# Varying a minibinder against a Photobacterium family 2 glycosyltransferase

Target: DLIMNTNQWPVLLDHFITEYSLLQRSLDSLRSQTNQNFGIILIDDASGANHNWNYPMLLNKLENKTTLIRHCHNAGRMPNFLLAIKEICQDPQTLVAVLDQDDCLMQTNIIDQLLDAKKKGADFIQMPMYRPNKPVNLYRPNYTNSRKAEGANVWSHLRVFTKALFEQIPEDYFKRNDNSTWFDTVTDYLTMLPMSELAKNPVYLDSGYAYWHLRKYYGKDERDREDKLIKELLSKPSLKNH

Starting binder: VEFRFESDDDDDDDDDDDRVNRFRFRVPDNVTVIYLFDENEPPPNRDELREIAELFLELYRLFHRRFRRRRRR

This is the structural model for those sequences.
């Protein structure tokens, strides 16, 4: 059982305390779970030296088995997922939950809900997200036709799957059309779309929520680039029925 | 504190321990810390890596008084 966090920390003095408090909030939401039968993998993707003080302070509160991975150079999100899921998780039946470090769980029974769904046969689980100043939005994805809405499915947090399911995705799937460059964004689509097509028992649990922390605005060029990458991803062969 | 210096062993016929691509240590009894280095960059020397691990442990113990109660005999 595994909860995975990944992050790249910008190192600015004025923002240091804010970033620390968001990670602390995320870890506090894990510590507050009534069921503690899970491990933690925390990945720091070259955030810088200022975090040398923070990790001992944050991690001494945790009693779960915890692995802190620190890259000295930015490796990117997909290599980090591959490392955490393929190398650190050992059991193919491990349930992997992906939570961004600035997001948090909003109920204390989330782990119980996940383990119950896994016991009932789920290999792919998604929960809705809460966003400040917006209505709670229960986007129920269509898992029988993950591609028909031209990427309109919302791959919200929390995103959960077995290690075995993730490993069914060919590694080339995570590469751009040049077969040498990783996709560097849209990783929610990049991972959840193929797994939704491979999953035997996909489940949407609308009884739990993950808090989605709004990050600073990025411009139209970034959004347009992401739309292009999603179109590229949707052009890859479907993994449904295989 | 137990430290491990790890390197890739496959296509590298030069077994130089100063070319570490991973540095691993445990913080008793529940935390493992792994540093990963770019194979294309010179790694930190071993003394610097030991200093990082020792500082981590010192700070961890400072903030977590129960650490001594977990110590094995």
């Amino acid at each position: 059982d595994l909860i995975m966090n990944t992050n790249q920390w910008p190192v600015l003095l004025d923002h240091f305390i804010t970033e620390y408090s968001l990670l602390q909030r995320s870890l506090d939401s894990l510590r507050s779970q009534t069921n503690q039968n899970f491990g933690i993998i925390l990945i720091d993707d070259a955030s810088g030296a200022n975090h040398n003080w923070n990790y001992p302070m944050l991690l001494n509160k945790l009693e779960n088995k915890t692995t802190l991975i620190r890259h000295c150079h930015n490796a990117g999100r997909m290599p980090n997922f591959l490392l955490a899921i393929k190398e650190i998780c050992q059991d193919p039946q491990t349930l992997v939950a992906v939570l961004d470090q600035d997001d948090c769980l909003m109920q204390t029974n989330i782990i119980d809900q996940l383990l119950d769904a896994k016991k009932k046969g789920a290999d792919f689980i998604q929960m809705p997200m809460y966003r400040p100043n917006k209505p709670v939005n229960l986007y129920r994805p269509n898992y029988t036709n993950s591609r028909k809405a031209e990427g309109a499915n919302v791959w919200s947090h929390l995103r959960v799957f077995t290690k075995a399911l993730f490993e069914q995705i060919p590694e080339d799937y995570f590469k751009r059309n040049d077969n040498s460059t990783w996709f560097d964004t849209v990783t929610d689509y990049l991972t959840m779309l193929p797994m939704s097509e491979l999953a035997k028992n996909p489940v949407y649990l609308d009884s739990g929520y993950a808090y989605w922390h709004l990050r600073k605005y990025y411009g139209k060029d970034e959004r347009d680039r992401e739309d292009k990458l999603i179109k590229e991803l949707l052009s890859k062969p479907s993994l449904k029925n295989h | 504190v137990e430290f491990r210096f790890e390197s890739d062993d496959d296509d590298d016929d030069d077994d130089d321990d100063d070319r570490v691509n991973r540095f691993r240590f445990r913080v008793p009894d529940n935390v493992t810390v792994i540093y990963l280095f770019d194979e294309n960059e010179p790694p930190p020397n071993r003394d610097e890596l030991r200093e990082i691990a020792e500082l981590f442990l010192e700070l961890y113990r400072l903030f977590h008084r129960r650490f001594r109660r977990r110590r094995r005999r």

All structures and shifts in binding described here are computed, and none has been checked by experiment.

## Alanine in place of Glu6, glutamate in place of Thr32 and Leu55, leucine in place of Arg66

Q: Of these binder residues, only Thr32 has steady contacts, pairing its backbone with target Thr66 and Leu68. What do the replacements do?

A: They are predicted to be beneficial, and this variant becomes the incumbent. Glu32 keeps the pairing, and binder Tyr60 gains a backbone hydrogen bond to target Asn60. The contacts single out no replacement as the cause.

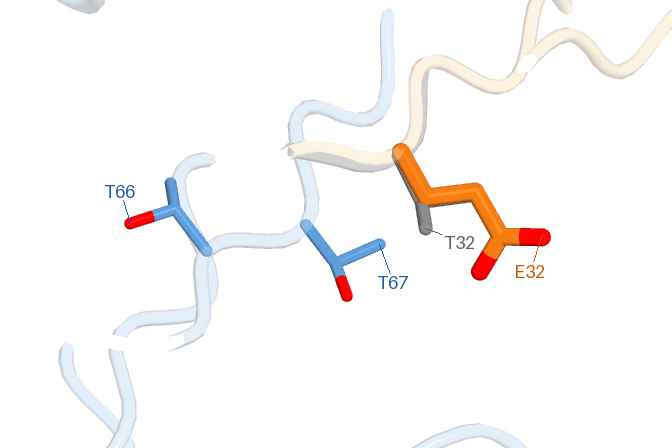
Glutamate (orange) in place of Thr32 (gray), near target Thr66 and Thr67 (blue). Each close-up shows one of several predicted models, with close polar atoms joined by dashes; the discussion ignores those that don't recur across predictions.

## Serine in place of Asn30, aspartate in place of Tyr35, valine in place of Leu59, isoleucine in place of Phe63

Q: Asn30 hydrogen-bonds to a target loop, Tyr35 meets target Arg70, and the helical pair covers target Trp53, Pro56 and Met57. How do smaller residues fare?

A: Binding is predicted to weaken greatly. No reliable arrangement emerges, leaving the cause open.

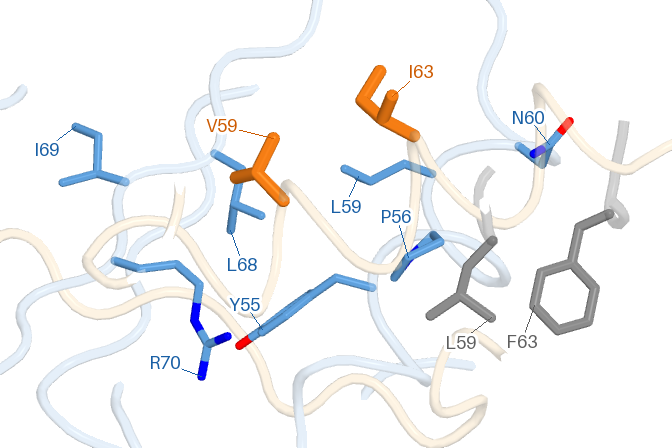
Valine in place of Leu59 and isoleucine in place of Phe63, overlaid on the earlier pose near target Pro56.

## Glutamate in place of Leu36, valine in place of Leu59

Q: Leu36 lies against target Ile69 and His71, and binder Leu59 against target Trp53 and Pro56. What follows?

A: The pair is computed to be unfavorable. Val59 keeps its partners, but Glu36 loses Ile69, perhaps because charge suits that nonpolar spot poorly.

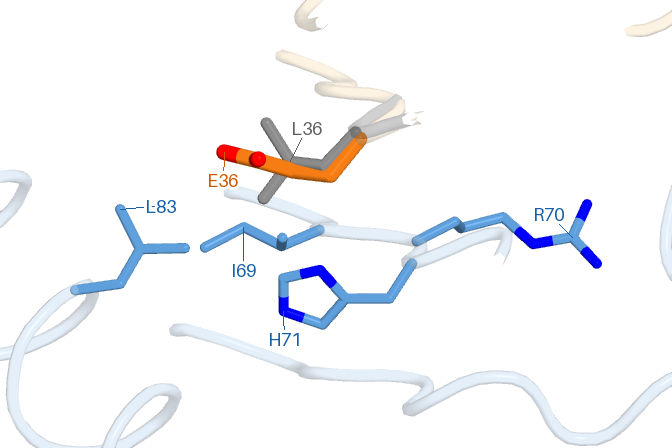
Glutamate in place of Leu36, near target Ile69 and His71.

## Tyrosine in place of Phe37, asparagine in place of Tyr60

Q: Phe37 touches target Cys72, and Tyr60 target Pro56 and Asn60. What does added polarity do?

A: This variant is far less likely to bind, by the model. Its placement is too uncertain to reveal why.

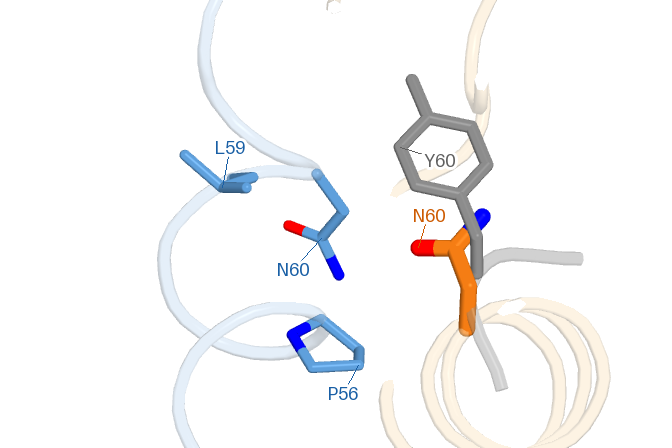
Asparagine in place of Tyr60, near target Pro56 and Asn60.

## Serine in place of Pro28, isoleucine in place of Leu36

Q: Pro28 has no steady partner, while Leu36 meets target Ile69 and His71. What happens?

A: The replacements are predicted to strengthen binding, and both enter the incumbent. Ile36 keeps those contacts, and binder Asn30 gains a hydrogen bond to target Glu63's backbone. Beta-branched isoleucine may steady the pairing strand, though Ser28 could contribute.

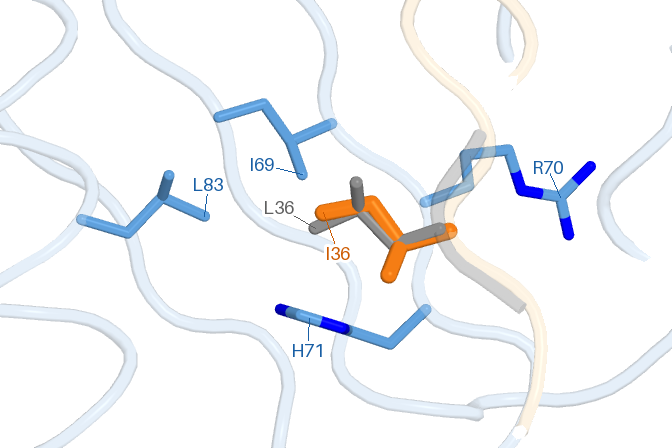
Isoleucine in place of Leu36, near target Ile69 and His71.

## Asparagine in place of Arg22, glutamine in place of Phe56, methionine in place of Tyr60, tyrosine in place of His64

Q: Arg22 forms a salt bridge with target Glu87, Phe56 and Tyr60 cover the target helix around Pro56, and His64 grazes it. How does binding respond?

A: The set is predicted to be deleterious. The binder shifts; Met60 keeps its packing and Gln56 bonds to target Asn52's backbone. Losing the bridge and Phe56's contacts with target Tyr55 and Leu68 may outweigh that.

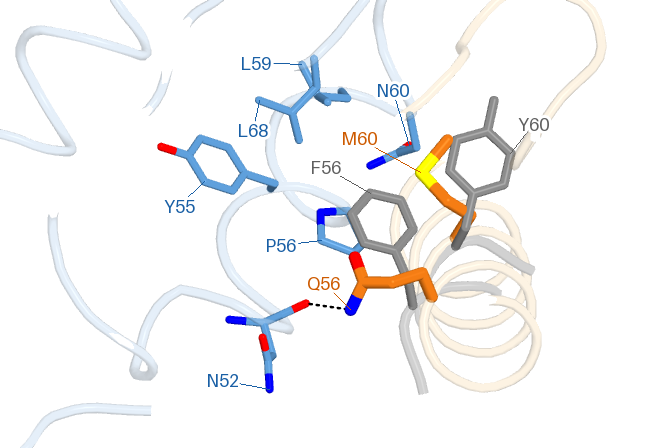
Methionine in place of Tyr60 and glutamine in place of Phe56, near target Asn52 and Pro56.

## Threonine in place of Arg22 and Asp38, glutamine in place of Tyr35, methionine in place of Phe37

Q: These residues meet target Glu87, His73, Arg70 and Cys72, respectively. What is the effect?

A: It is computed to be very unfavorable. Gln35 and Met37 keep their partners, but the bridge disappears and Thr38 only brushes the target, plausibly loosening the interface.

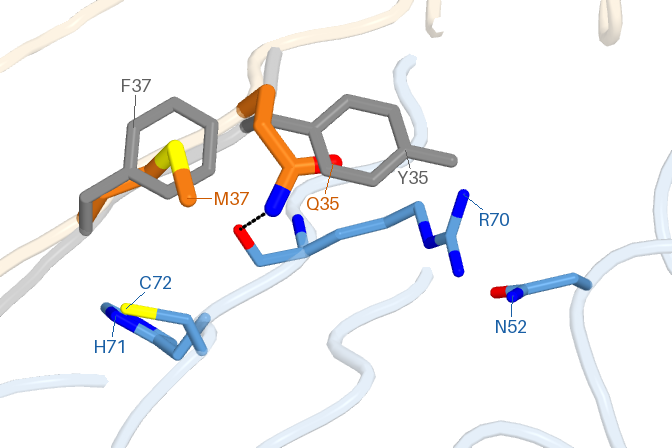
Glutamine in place of Tyr35 and methionine in place of Phe37, near target Arg70 and Cys72.

## Methionine in place of Arg22, phenylalanine in place of Tyr35, alanine in place of Asp38, isoleucine in place of Leu59

Q: The originals contact target Glu87, Arg70, His73 and the Trp53–Pro56 patch, respectively. How does a greasier set fare?

A: Binding is predicted to weaken. Most packing survives and binder Glu41 bonds to His73, but the Glu87 bridge and Arg70 hydrogen bond vanish, a likely cost.

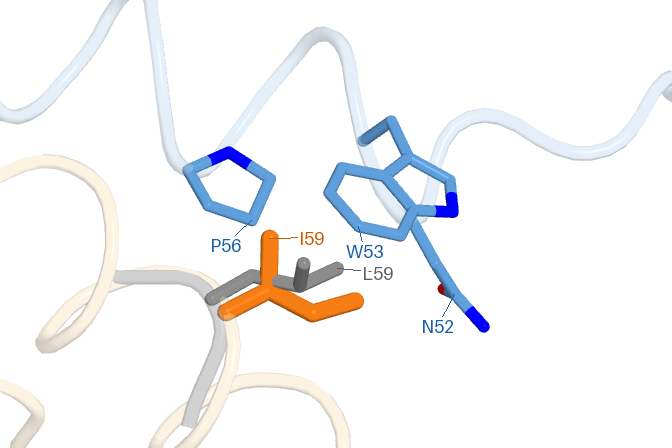
Isoleucine in place of Leu59, near target Trp53 and Pro56.

## Valine in place of Ser7, phenylalanine in place of Tyr35

Q: Ser7 lacks steady contacts; Tyr35 rests against target Arg70 and hydrogen-bonds to it. What results?

A: The variant is less likely to bind, by the model. Phe35 keeps only the packing. Since Val7 gains no contact, the missing hydroxyl is the likelier cause.

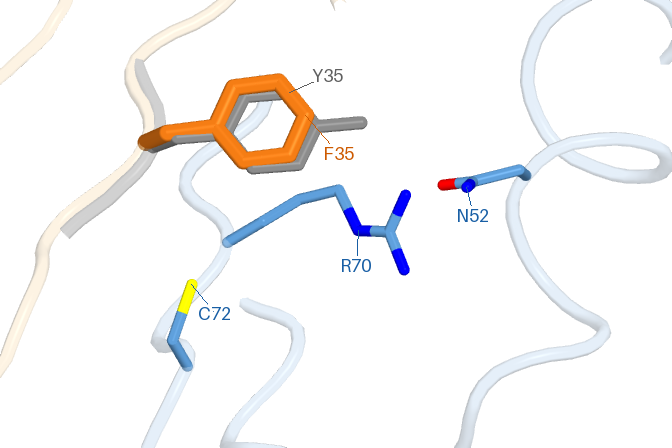
Phenylalanine in place of Tyr35, near target Arg70.

## Isoleucine in place of Glu32 and Phe56, glutamate in place of Tyr35, proline in place of Phe37

Q: Phe56 touches target Tyr55, Pro56 and Leu68; the others line target Thr66 through Cys72. What happens?

A: This is predicted to be highly deleterious. The model finds no dependable placement, so contacts cannot explain it.

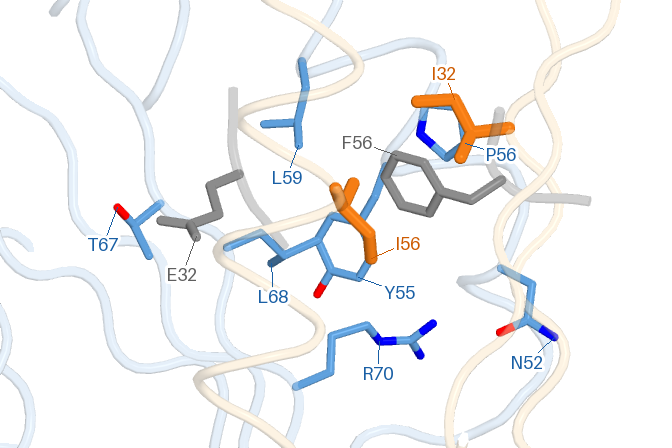
Isoleucine in place of Phe56 and Glu32, overlaid on the earlier pose near target Tyr55 and Thr67.

## Leucine in place of Tyr35 and Phe63, serine in place of Asp38, asparagine in place of Tyr60

Q: Tyr35 and Asp38 meet target Arg70 and His73, while Tyr60 and Phe63 cover the target helix. What does exchanging three rings do?

A: It is predicted to weaken binding sharply. The binder shifts, Leu35 lacks the Arg70 hydrogen bond, and the new asparagine hardly reaches the helix. Reduced coverage probably contributes.

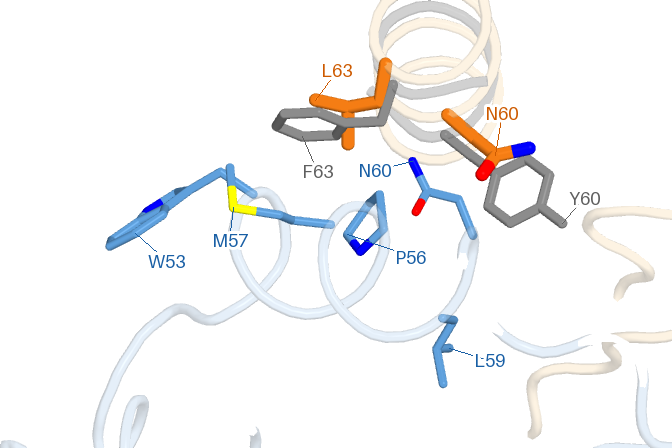
Leucine in place of Phe63 and asparagine in place of Tyr60, near target Pro56 and Met57.

## Tyrosine in place of Arg22, phenylalanine in place of Glu32, leucine in place of Ile36 and Tyr60

Q: Arg22 bridges to target Glu87, Glu32 and Ile36 pair with the target strand, and Tyr60 meets its helix. What follows?

A: The combination is computed to be strongly unfavorable. Phe32 and Leu36 add target Lys65 and Leu83, but the binder shifts and its positions 22 and 60 disengage, apparently the greater effect.

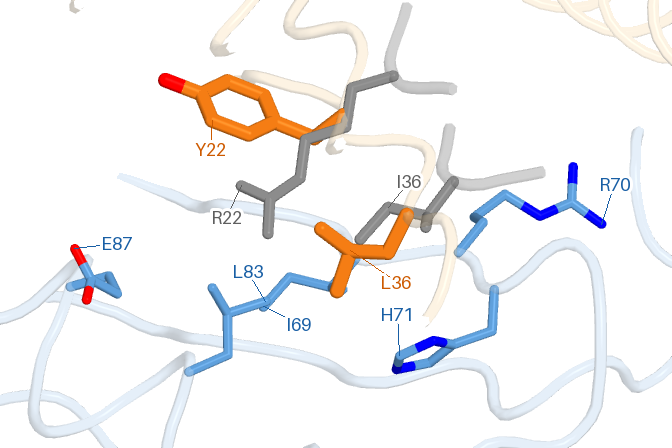
Leucine in place of Ile36 and tyrosine in place of Arg22, near target Leu83 and Glu87.

## Arginine in place of Asp38, glutamine in place of Phe67

Q: Asp38 touches target His73, and Phe67 target Met57, Asn60 and Lys61. How does binding respond?

A: The change is predicted to be neutral, and the incumbent stays. Arg38 keeps His73 and Gln67 only Lys61, suggesting some tolerance at both positions.

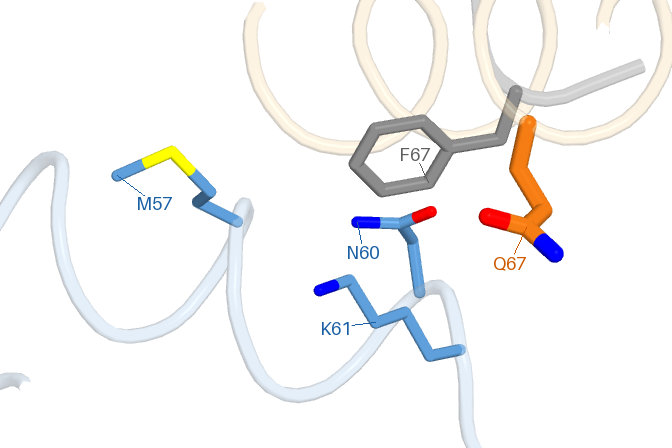
Glutamine in place of Phe67, near target Met57, Asn60 and Lys61.

## Alanine in place of Phe37, histidine in place of Phe67

Q: Phe37 covers target Cys72, and Phe67 the target helix's end. What is the effect?

A: By the model, binding is much less likely. Ala37 only skims Cys72, His67 disengages, and the binder shifts. Given the earlier tolerance at 67, losing Phe37's ring seems the likelier cause.

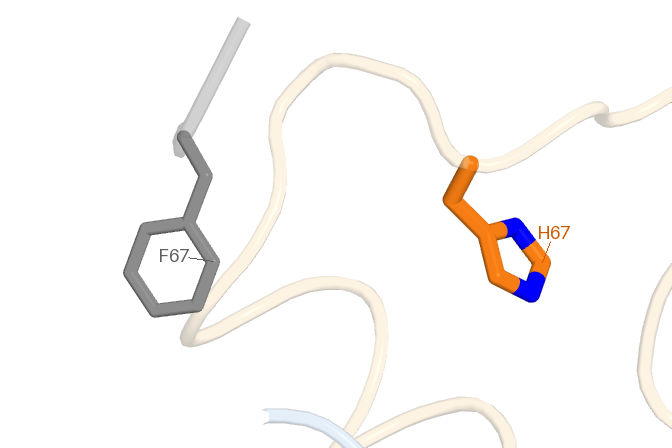
Histidine in place of Phe67, with the old binder overlaid on the new pose.

## Asparagine in place of Val31, leucine in place of Phe56, serine in place of Tyr60, isoleucine in place of Arg72

Q: Val31 touches target Leu59, both rings meet target Pro56, and Arg72 has no steady partner. What results?

A: The set is predicted to be severely deleterious. Asn31 bonds to target Thr66's backbone, but Leu56 and Ser60 lose contact as the binder moves, suggesting that the rings seat its helix.

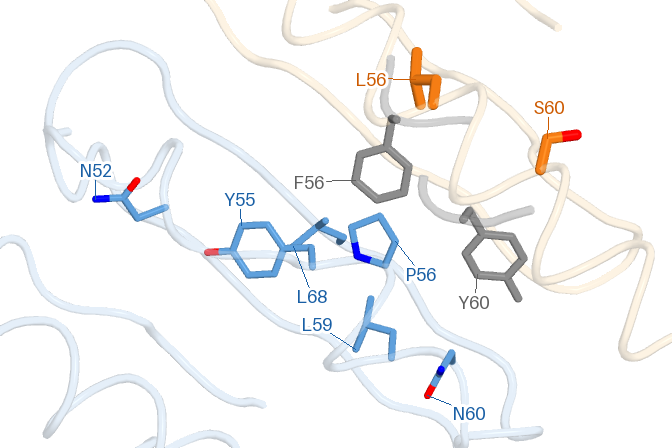
Leucine in place of Phe56 and serine in place of Tyr60, near target Tyr55 and Pro56.

## Threonine in place of Val33, leucine in place of Tyr60

Q: Val33 touches target Leu68, and Tyr60 target Pro56, Leu59 and Asn60. How does this pair fare?

A: It is computed to be very unfavorable. Thr33 keeps Leu68, but Leu60 again disengages, and binder Phe56 leaves the target helix. Leucine may lack the necessary reach.

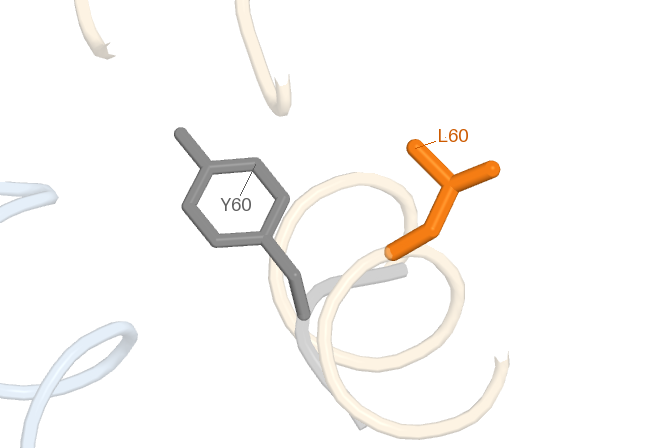
Leucine in place of Tyr60, with the old binder overlaid on the new pose.

## Tryptophan in place of Val33, tyrosine in place of Ile36

Q: Val33 meets target Leu68, and Ile36 target Ile69 and His71. What does extra bulk do?

A: Binding is predicted to weaken greatly. The rings add target Arg70 and Leu83, but binder Ile34, Tyr35 and Phe37 each lose an interaction, possibly through crowding.

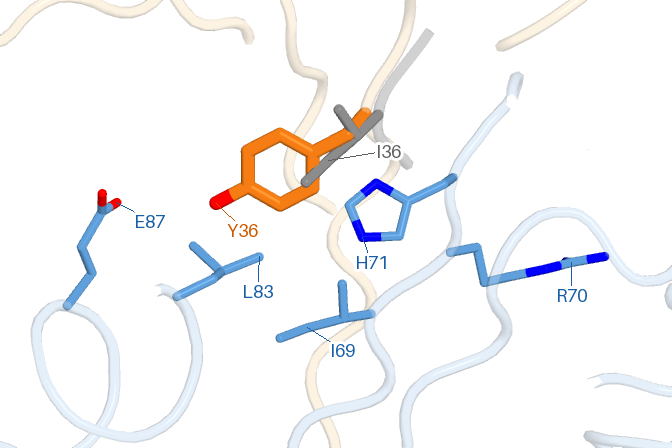
Tyrosine in place of Ile36, near target Ile69, His71 and Leu83.

## Serine in place of Ile34 and Phe63, histidine in place of Leu59, phenylalanine in place of Tyr60

Q: Ile34 lies against target Thr67 and Ile69; the others surround target Pro56. What happens?

A: The variant is predicted to be deleterious. His59 and Phe60 preserve their packing, but Ser34 keeps only backbone bonds and Ser63 leaves Pro56. Lost nonpolar contact is a plausible reason.

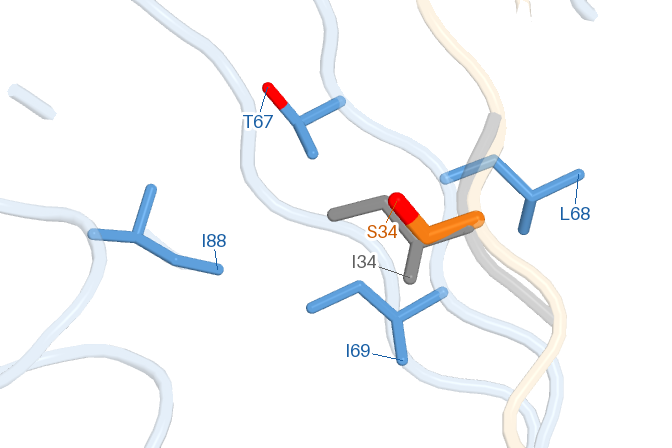
Serine in place of Ile34, near target Thr67 and Ile69.

## The overall best and what the target wants

The best design, predicted to bind far more strongly than the start, carries Ala6, Ser28, Glu32, Ile36, Glu55 and Leu66.

Final binder: VEFRFASDDDDDDDDDDDRVNRFRFRVSDNVEVIYIFDENEPPPNRDELREIAEEFLELYRLFHRLFRRRRRR

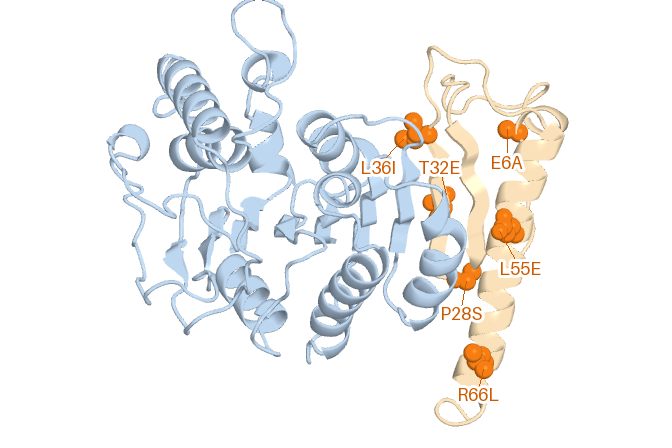
The final complex, with the target pale blue, the binder pale orange and replaced side chains as orange spheres.

The predictions favor a binder strand whose backbone pairs with target Thr66 through Cys72, with moderately sized nonpolar side chains at binder positions 33, 34 and 36. They also favor Tyr35 hydrogen-bonding to target Arg70, Phe37 over target Cys72, Asn30 bonding to the target loop, and Arg22 opposite target Glu87.

Against the target helix around Pro56, they favor a broad hydrophobic face of binder Phe56, Leu59, Tyr60 and Phe63, while positions 38 and 67 appear more forgiving. They disfavor short side chains or leucine at 60, charge or bulky rings at 36, and losing the hydroxyl at 35. Because replacements always come in groups, each single-position preference remains an inference.